The target is a bacterial acyl carrier protein: MTELRETVRQFILANFLQGEDPSNLTDDTELKESGILDSLSTLKLVSFLEETFKVEFEANDLDAGNLASLASIEKLVRSKQK

The starting antibody Fv, numbered sequentially along its heavy (HC) and light (LC) chains: VH: QVQLVQSGAEVKKPGASVKVSCKASGYTFTLEVLSWVRQAPGQGLEWMGVITYSKFGLYAQKLQGRVTMTTDTSTSTAYMELRSLRSDDTAVYYCARVVGTRDIVWGQGTTVTVSS VL: DIQMTQSPSSLSASVGDRVTITCRASEDVGPSLSWYQQKPGKAPKLLIYAARYLHTGVPSRFSGSGSGTDFTLTISSLQPEDFATYYCQQHKDSLTFGQGTKLEIK

Modelled complex:
Amino acid sequence: MTELRETVRQFILANFLQGEDPSNLTDDTELKESGILDSLSTLKLVSFLEETFKVEFEANDLDAGNLASLASIEKLVRSKQK
Amino acid sequence: QVQLVQSGAEVKKPGASVKVSCKASGYTFTLEVLSWVRQAPGQGLEWMGVITYSKFGLYAQKLQGRVTMTTDTSTSTAYMELRSLRSDDTAVYYCARVVGTRDIVWGQGTTVTVSS
Amino acid sequence: DIQMTQSPSSLSASVGDRVTITCRASEDVGPSLSWYQQKPGKAPKLLIYAARYLHTGVPSRFSGSGSGTDFTLTISSLQPEDFATYYCQQHKDSLTFGQGTKLEIK
């Protein structure tokens, strides 16, 4: 797991999955379908990603496919870091 | 200490617009989600919308087209503008900072009265 | 937007009573539900987040349960400071509130 992906994983565990088994969040976990990402947690995640990785997203970057997993989020962030 | 300070009371005529400000202090504005909620006299809480400092957000379906939420990071201030005001827009308007899933800080409220 | 319906709309109770307030969502919201307390002239105060977790500083007589569409806030032994209006709010899709439940002293 890359440093970027691990940073995102730790944020999700600390903010959205408090008290849950950390093994419930894997690289393949479907974040929206599992209920981890809802409207509120998605906005908080986006805010965290932009500030932490100094990237700026556009509306279509936030489509469900781009935020579907830790791997998808990493790919999205790296695509904005150029 | 985290504080949200809102602009003062406003009296408006139907058809006008109002822009309420919400100034944050004591925290990093850029990591927060700001929600706007209103409450008409004697009525319940009505969610209006939510925004990040970077422009992403959602508006309540009822208000879509009449509301704009913006931020100014240089002044740590969020704004909510409601256009084409009607008498049933008379309410106390609150901004609220949402931190993680466990914390929320409310502004003191801004009374907006819409009367002819 | 997901509609939230609270029951009852108002309720009279005595100090020491056990009080139950319910909230029903028009769609499955999973655990994405919060409970707030509001006293006249004050901003709301968060009580319960993620359906069942107590916010910091909230007395243990408050508890929340439920998932999906049906949720319950319980006050196990009502205290004088608990007379207020209570709101649920879902945050699965948009952030809509229930219409509120006014809890009054009998």

All structures and binding effects here are inferred by computation rather than observed.

## Variant 1

Versus the starting design, HC T101N + LC K92Y is predicted to bind about equally well. HC Asn101 keeps threonine's hydrogen bond to the backbone of target Asn15 but drops the one to target Gln18. LC Tyr92 retains its backbone bonds to target Ser39 and adds packing on Asp38. Gains and losses may cancel, and the starting design remains the current lead.

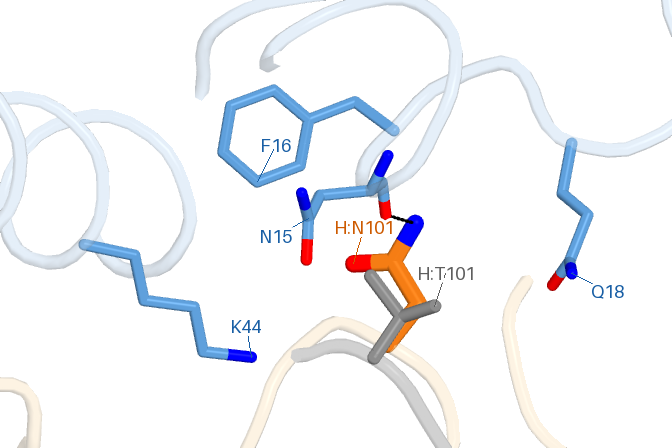
HC T101N near target Asn15, Phe16 and Gln18, with the old side chain gray, the new orange and the target blue. Each close-up shows one of several predicted models, with close polar atoms joined by dashes; the discussion ignores those that don't recur across predictions.

## Variant 2

Grafting HC G100D + LC G30Y onto the current lead improves its predicted grip. HC Asp100 gives up glycine's backbone hydrogen bond to target Lys44, but the backbones of HC Val98 and Val99 take over. LC Tyr30 makes no lasting contact. A subtle adjustment of the heavy-chain loop may help, though neither swap can be credited alone. Both are carried forward.

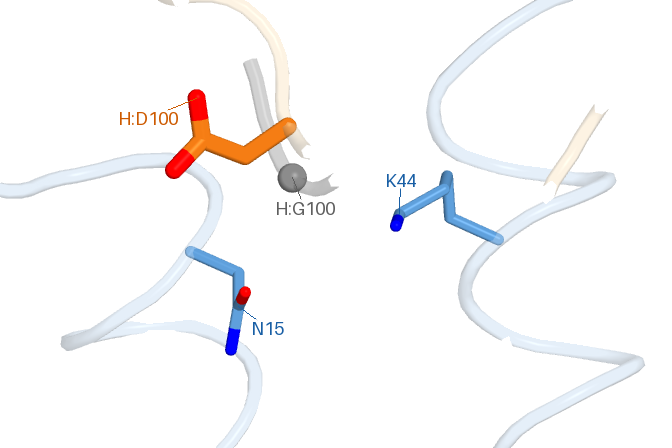
HC G100D beside target Asn15 and Lys44.

## Variant 3

LC P31D + S32E + R52K is predicted to be a worse binder. LC Ser32 hydrogen-bonds to target Asp38, whereas glutamate puts a negative charge beside that carboxylate, making repulsion the likely cause. HC Arg102 also loses target Gln18. The other new residues make no steady contact.

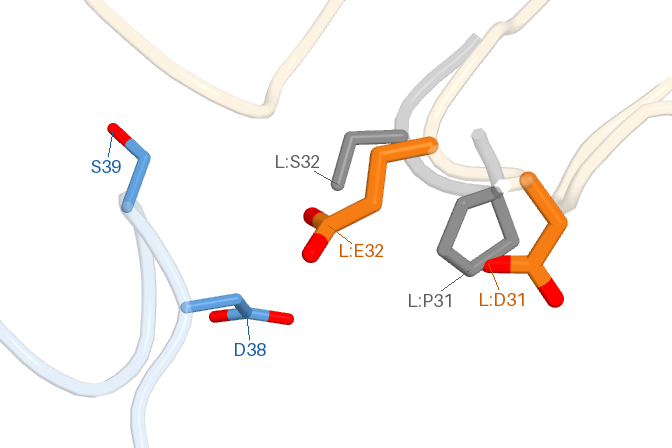
LC S32E and P31D near target Asp38 and Ser39, with the old binder laid onto the new pose.

## Variant 4

With HC V33L + LC K92Y + S94G, the binder is expected to engage the target more readily. The longer HC Leu33 trades target Lys44 for Leu40 while keeping Leu43, a good hydrophobic match. LC Tyr92 packs against and hydrogen-bonds to target Lys32, LC Gly94 preserves the backbone bond to Ser39, and LC Tyr30 now reaches Glu33. K92Y brought no net gain in variant 1, so its partners or context probably matter. This becomes the current lead.

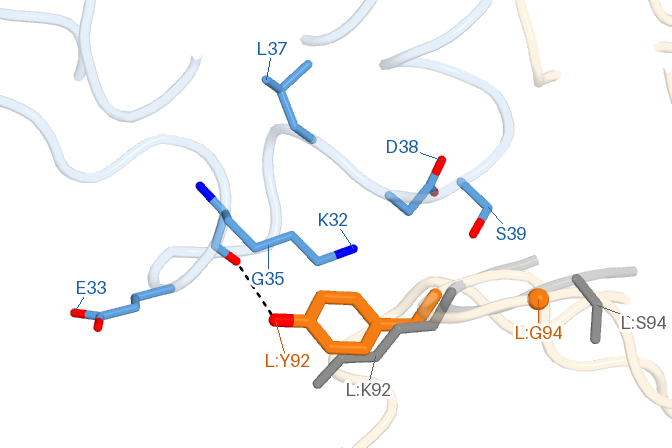
LC K92Y and S94G near target Lys32, Asp38 and Ser39.

## Variant 5

Against the target, HC F56N + LC R52K + D93I is predicted to perform worse than the current lead. HC Phe56 covers a largely hydrophobic patch including target Val46, Phe57 and Leu62. Asparagine offers only a hydrogen bond to target Glu50, probably poor compensation for uncovering it. The light-chain swaps make little contact.

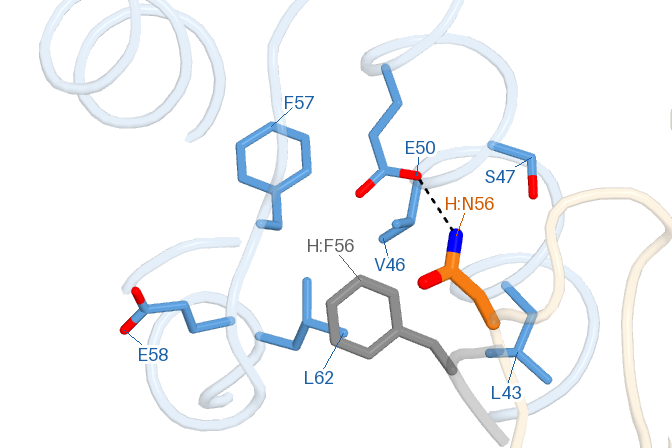
HC F56N among target Val46, Glu50, Phe57 and Leu62.

## Variant 6

The computed affinity of HC R102S + LC G94N comes out about even with the current lead. HC Ser102 loses arginine's hydrogen bond and packing with target Gln18, suggesting these are dispensable. LC Asn94 bonds to target Ser39 through its backbone, just as glycine does. Neither swap is kept.

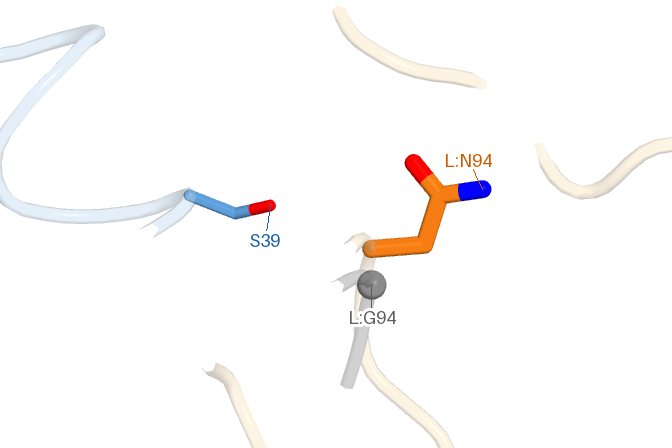
LC G94N beside target Ser39.

## Variant 7

Versus the current lead, HC V50K + LC Y30G is predicted to bind far worse. No reliable pose emerges, so only the old contacts offer clues. HC Val50 rests on target Leu43, where lysine would probably bury a charge. Glycine also removes the LC Tyr30 ring lying along target Glu33, Ser34 and Gly35.

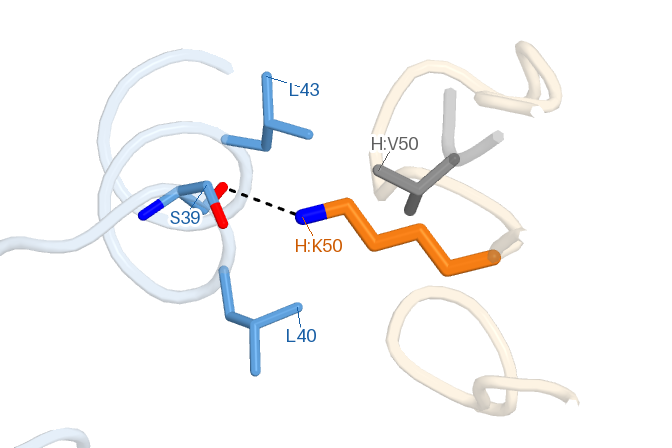
HC V50K near target Ser39, Leu40 and Leu43.

## Variant 8

Adding HC V50T + LC Y30H + L95M leaves the predicted grip essentially unchanged. HC Thr50, shaped like valine, still meets target Leu43. LC His30 keeps the hydrogen bond to the backbone of target Glu33, and LC Met95 replaces leucine against Leu40. Similar shapes apparently suffice, and the current lead stays.

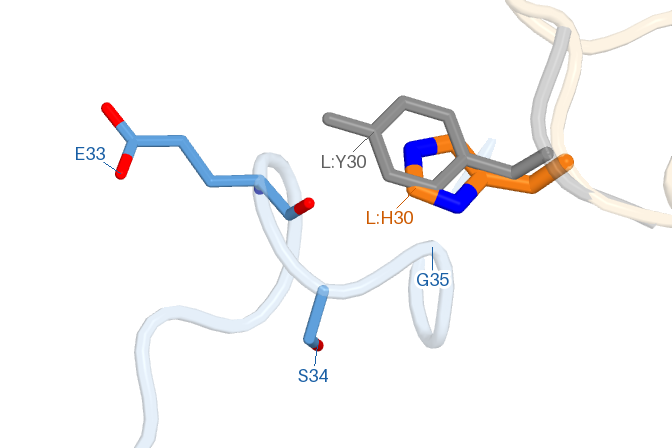
LC Y30H along target Glu33, Ser34 and Gly35.

## Variant 9

HC T28I + LC H91T is probably a neutral change to predicted binding. LC Thr91 loses histidine's packing on target Leu40, but its hydroxyl can serve the same role, and the hydrogen bond to Asp38 survives. HC position 28 stays off the interface. The swaps are set aside.

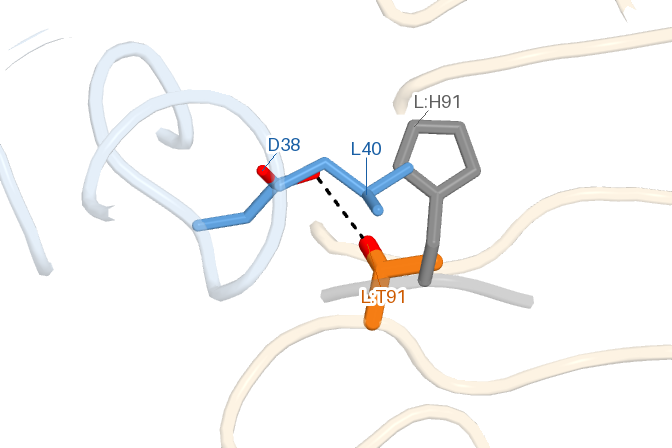
LC H91T beside target Asp38 and Leu40.

## Variant 10

Carrying HC L58I + LC H91R + L95T, the binder is expected to engage the target far less readily. LC Arg91 forms a salt bridge with target Asp38, but the pose shifts. LC Thr95 loses leucine's packing on target Leu40, and HC Leu33 and Val50 lose Leu40 and Leu43 respectively, although HC Ile58 still touches Leu43. The new charge pair seemingly cannot repay the disturbed hydrophobic packing.

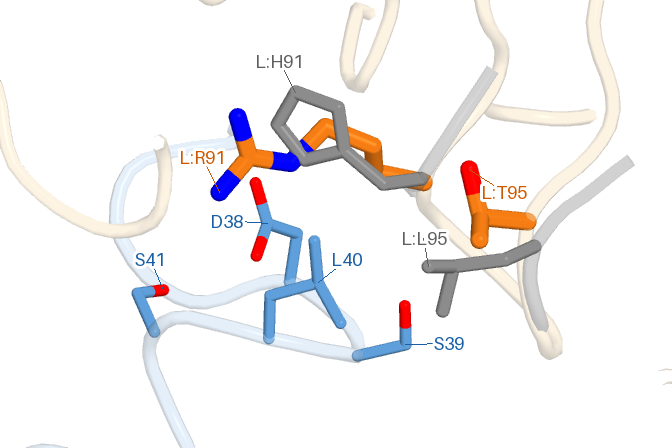
LC H91R and L95T near target Asp38, Ser39 and Leu40.

## Variant 11

The HC L31F + L58Y + LC Y92L variant is modelled to perform worse than the current lead. LC Leu92 keeps the backbone bonds to target Ser39 but loses tyrosine's hold on Lys32, and LC Tyr30 lets go of Glu33. HC Phe31 exchanges a backbone bond to target Lys44 for packing on Glu51, while HC Tyr58 adds contact with Ser39. The light-chain losses plausibly outweigh these additions.

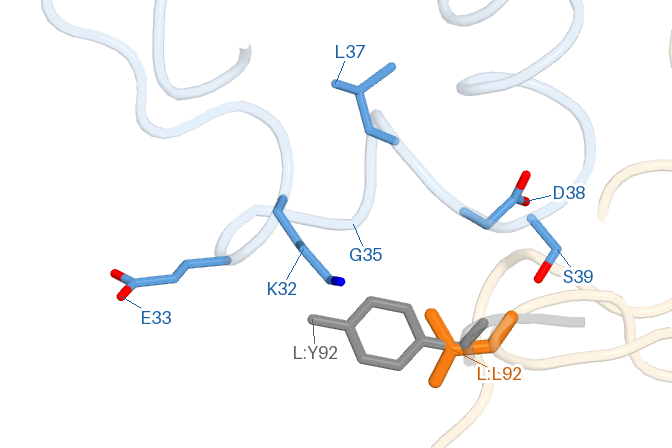
LC Y92L near target Lys32, Asp38 and Ser39.

## Variant 12

The predicted affinity of HC K55G + F56I + V99I comes out ahead of the current lead. HC Ile56 covers less than phenylalanine but, unlike the earlier asparagine, keeps hydrophobic contact with target Phe57 and Leu62. HC positions 55 and 99 make no steady contact before or after. The contacts do not explain the gain, though glycine might let the loop settle more comfortably. This becomes the current lead.

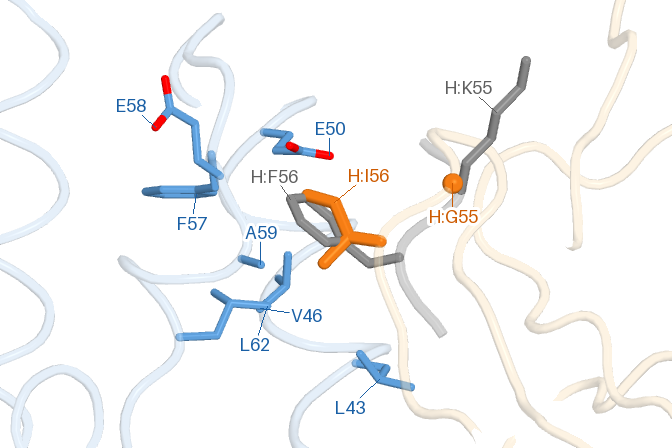
HC F56I and K55G near target Val46, Phe57 and Leu62.

## Variant 13

Versus the current lead, HC Y53W + V98I is predicted to bind about as well. HC Ile98 packs on target Leu40 and makes a backbone bond to Lys44, both of which valine only grazes. HC Trp53 loses tyrosine's faint touch on target Ser47 and Glu51. These differences appear to matter little, and neither swap is kept.

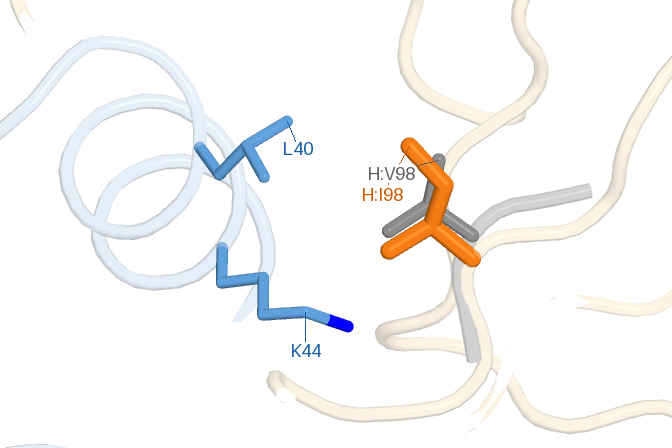
HC V98I beside target Leu40 and Lys44.

## Variant 14

Grafting HC L33R + T52S onto the current lead greatly loosens its predicted grip, leaving no dependable pose. HC Leu33 sits against target Leu40, Leu43 and Lys44, so arginine would probably force a positive charge between hydrophobic side chains and a like charge. HC Ser52 also lacks the methyl group that may help threonine pack on target Leu43.

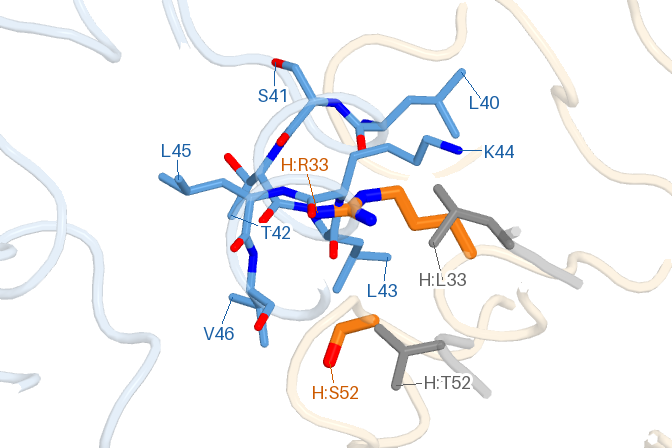
HC L33R and T52S, laid onto the earlier design's pose, near target Leu40, Leu43 and Lys44.

## Variant 15

HC E32D + Y53W is predicted to be roughly neutral. HC Asp32 forms a salt bridge with target Lys44, which glutamate hardly reaches, and HC Trp53 again makes no lasting contact. Such a charge pair may gain little because both partners give up favorable contact with water. The current lead stays.

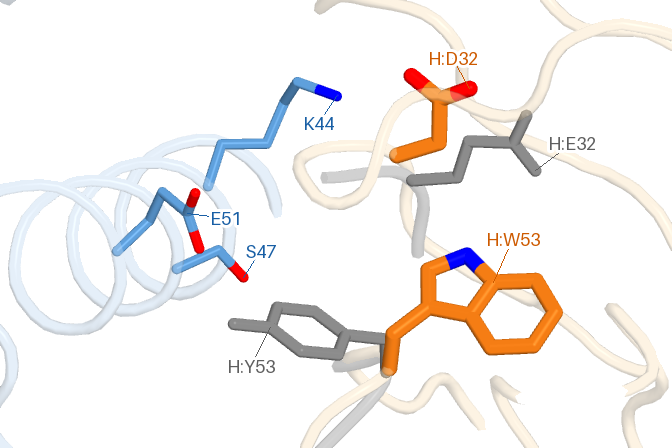
HC E32D and Y53W near target Lys44, Ser47 and Glu51.

## Variant 16

With LC S32Y + L95R, the binder is expected to engage the target far less readily. The model cannot place it with confidence, so any cause is inferred. Tyrosine may be too bulky for the spot where LC Ser32 meets target Asp38, and arginine would bring a charge to where LC Leu95 touches target Leu40.

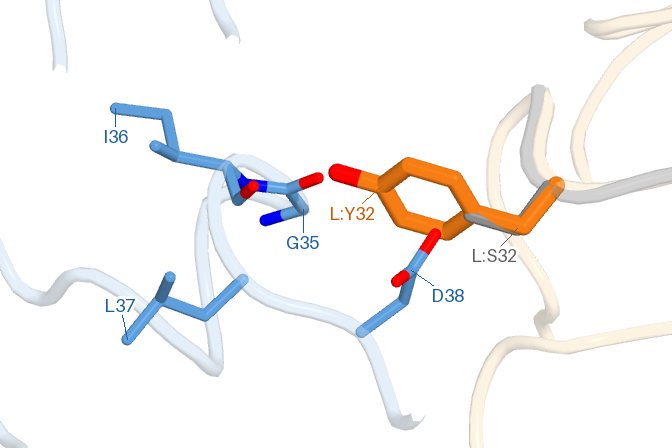
LC S32Y, laid onto the earlier design's pose, near target Gly35, Leu37 and Asp38.

## Variant 17

Against the target, LC S32G + D93W + G94S is predicted to perform far worse than the current lead. LC Gly32 has no hydroxyl and loses target Asp38, while bonds to target Glu33, Lys44 and Gln18 vanish elsewhere. LC Trp93 only brushes the target, and LC Ser94 keeps the backbone bond to target Ser39. Losing LC Ser32 is the likeliest cause, although it is never changed alone.

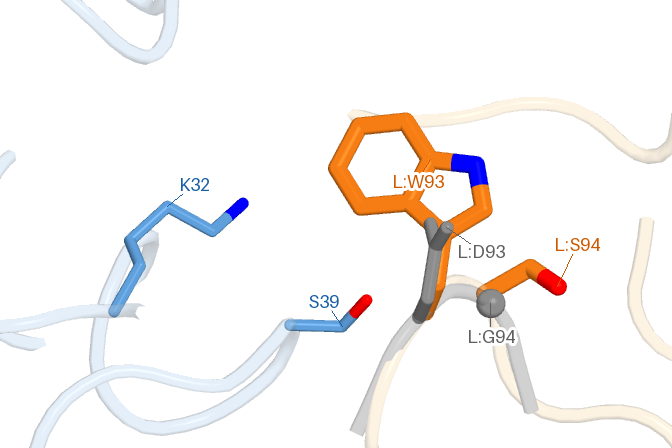
LC G94S and D93W near target Lys32 and Ser39.

## What the target wants

The best design overall is variant 12, predicted to bind far better than the start. It carries HC V33L + K55G + F56I + V99I + G100D and LC G30Y + K92Y + S94G.

Its sequence is: VH: QVQLVQSGAEVKKPGASVKVSCKASGYTFTLELLSWVRQAPGQGLEWMGVITYSGIGLYAQKLQGRVTMTTDTSTSTAYMELRSLRSDDTAVYYCARVIDTRDIVWGQGTTVTVSS VL: DIQMTQSPSSLSASVGDRVTITCRASEDVYPSLSWYQQKPGKAPKLLIYAARYLHTGVPSRFSGSGSGTDFTLTISSLQPEDFATYYCQQHYDGLTFGQGTKLEIK

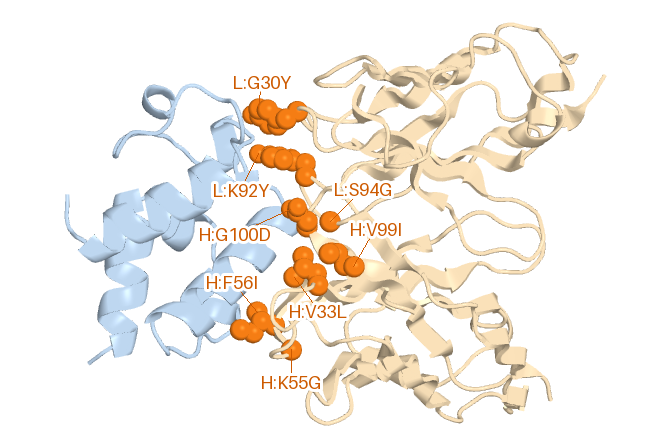
The final complex, target pale blue and binder pale orange, with side chains that differ from the start as orange spheres.

The predictions favor uncharged, mostly hydrophobic cover for target Leu40 and Leu43: leucine at HC 33, valine or threonine at HC 50, threonine at HC 52, and leucine or methionine at LC 95. Target Phe57 and Leu62 suit a hydrophobic residue at HC 56, where isoleucine is enough.

Around target Asp38, they favor modestly sized hydrogen-bond donors: serine at LC 32 and histidine or threonine at LC 91. Target Ser39 is held through the backbone of LC 91, 92 and 94. Tyrosine at LC 92 and tyrosine or histidine at LC 30 suit the stretch from target Lys32 to Gly35.

The predictions argue against charges facing the target's leucines, a polar residue at HC 56, and acidic, bulky or absent side chains at LC 32. Added salt bridges bring no predicted gain in these variants, so preserving shape and packing comes first.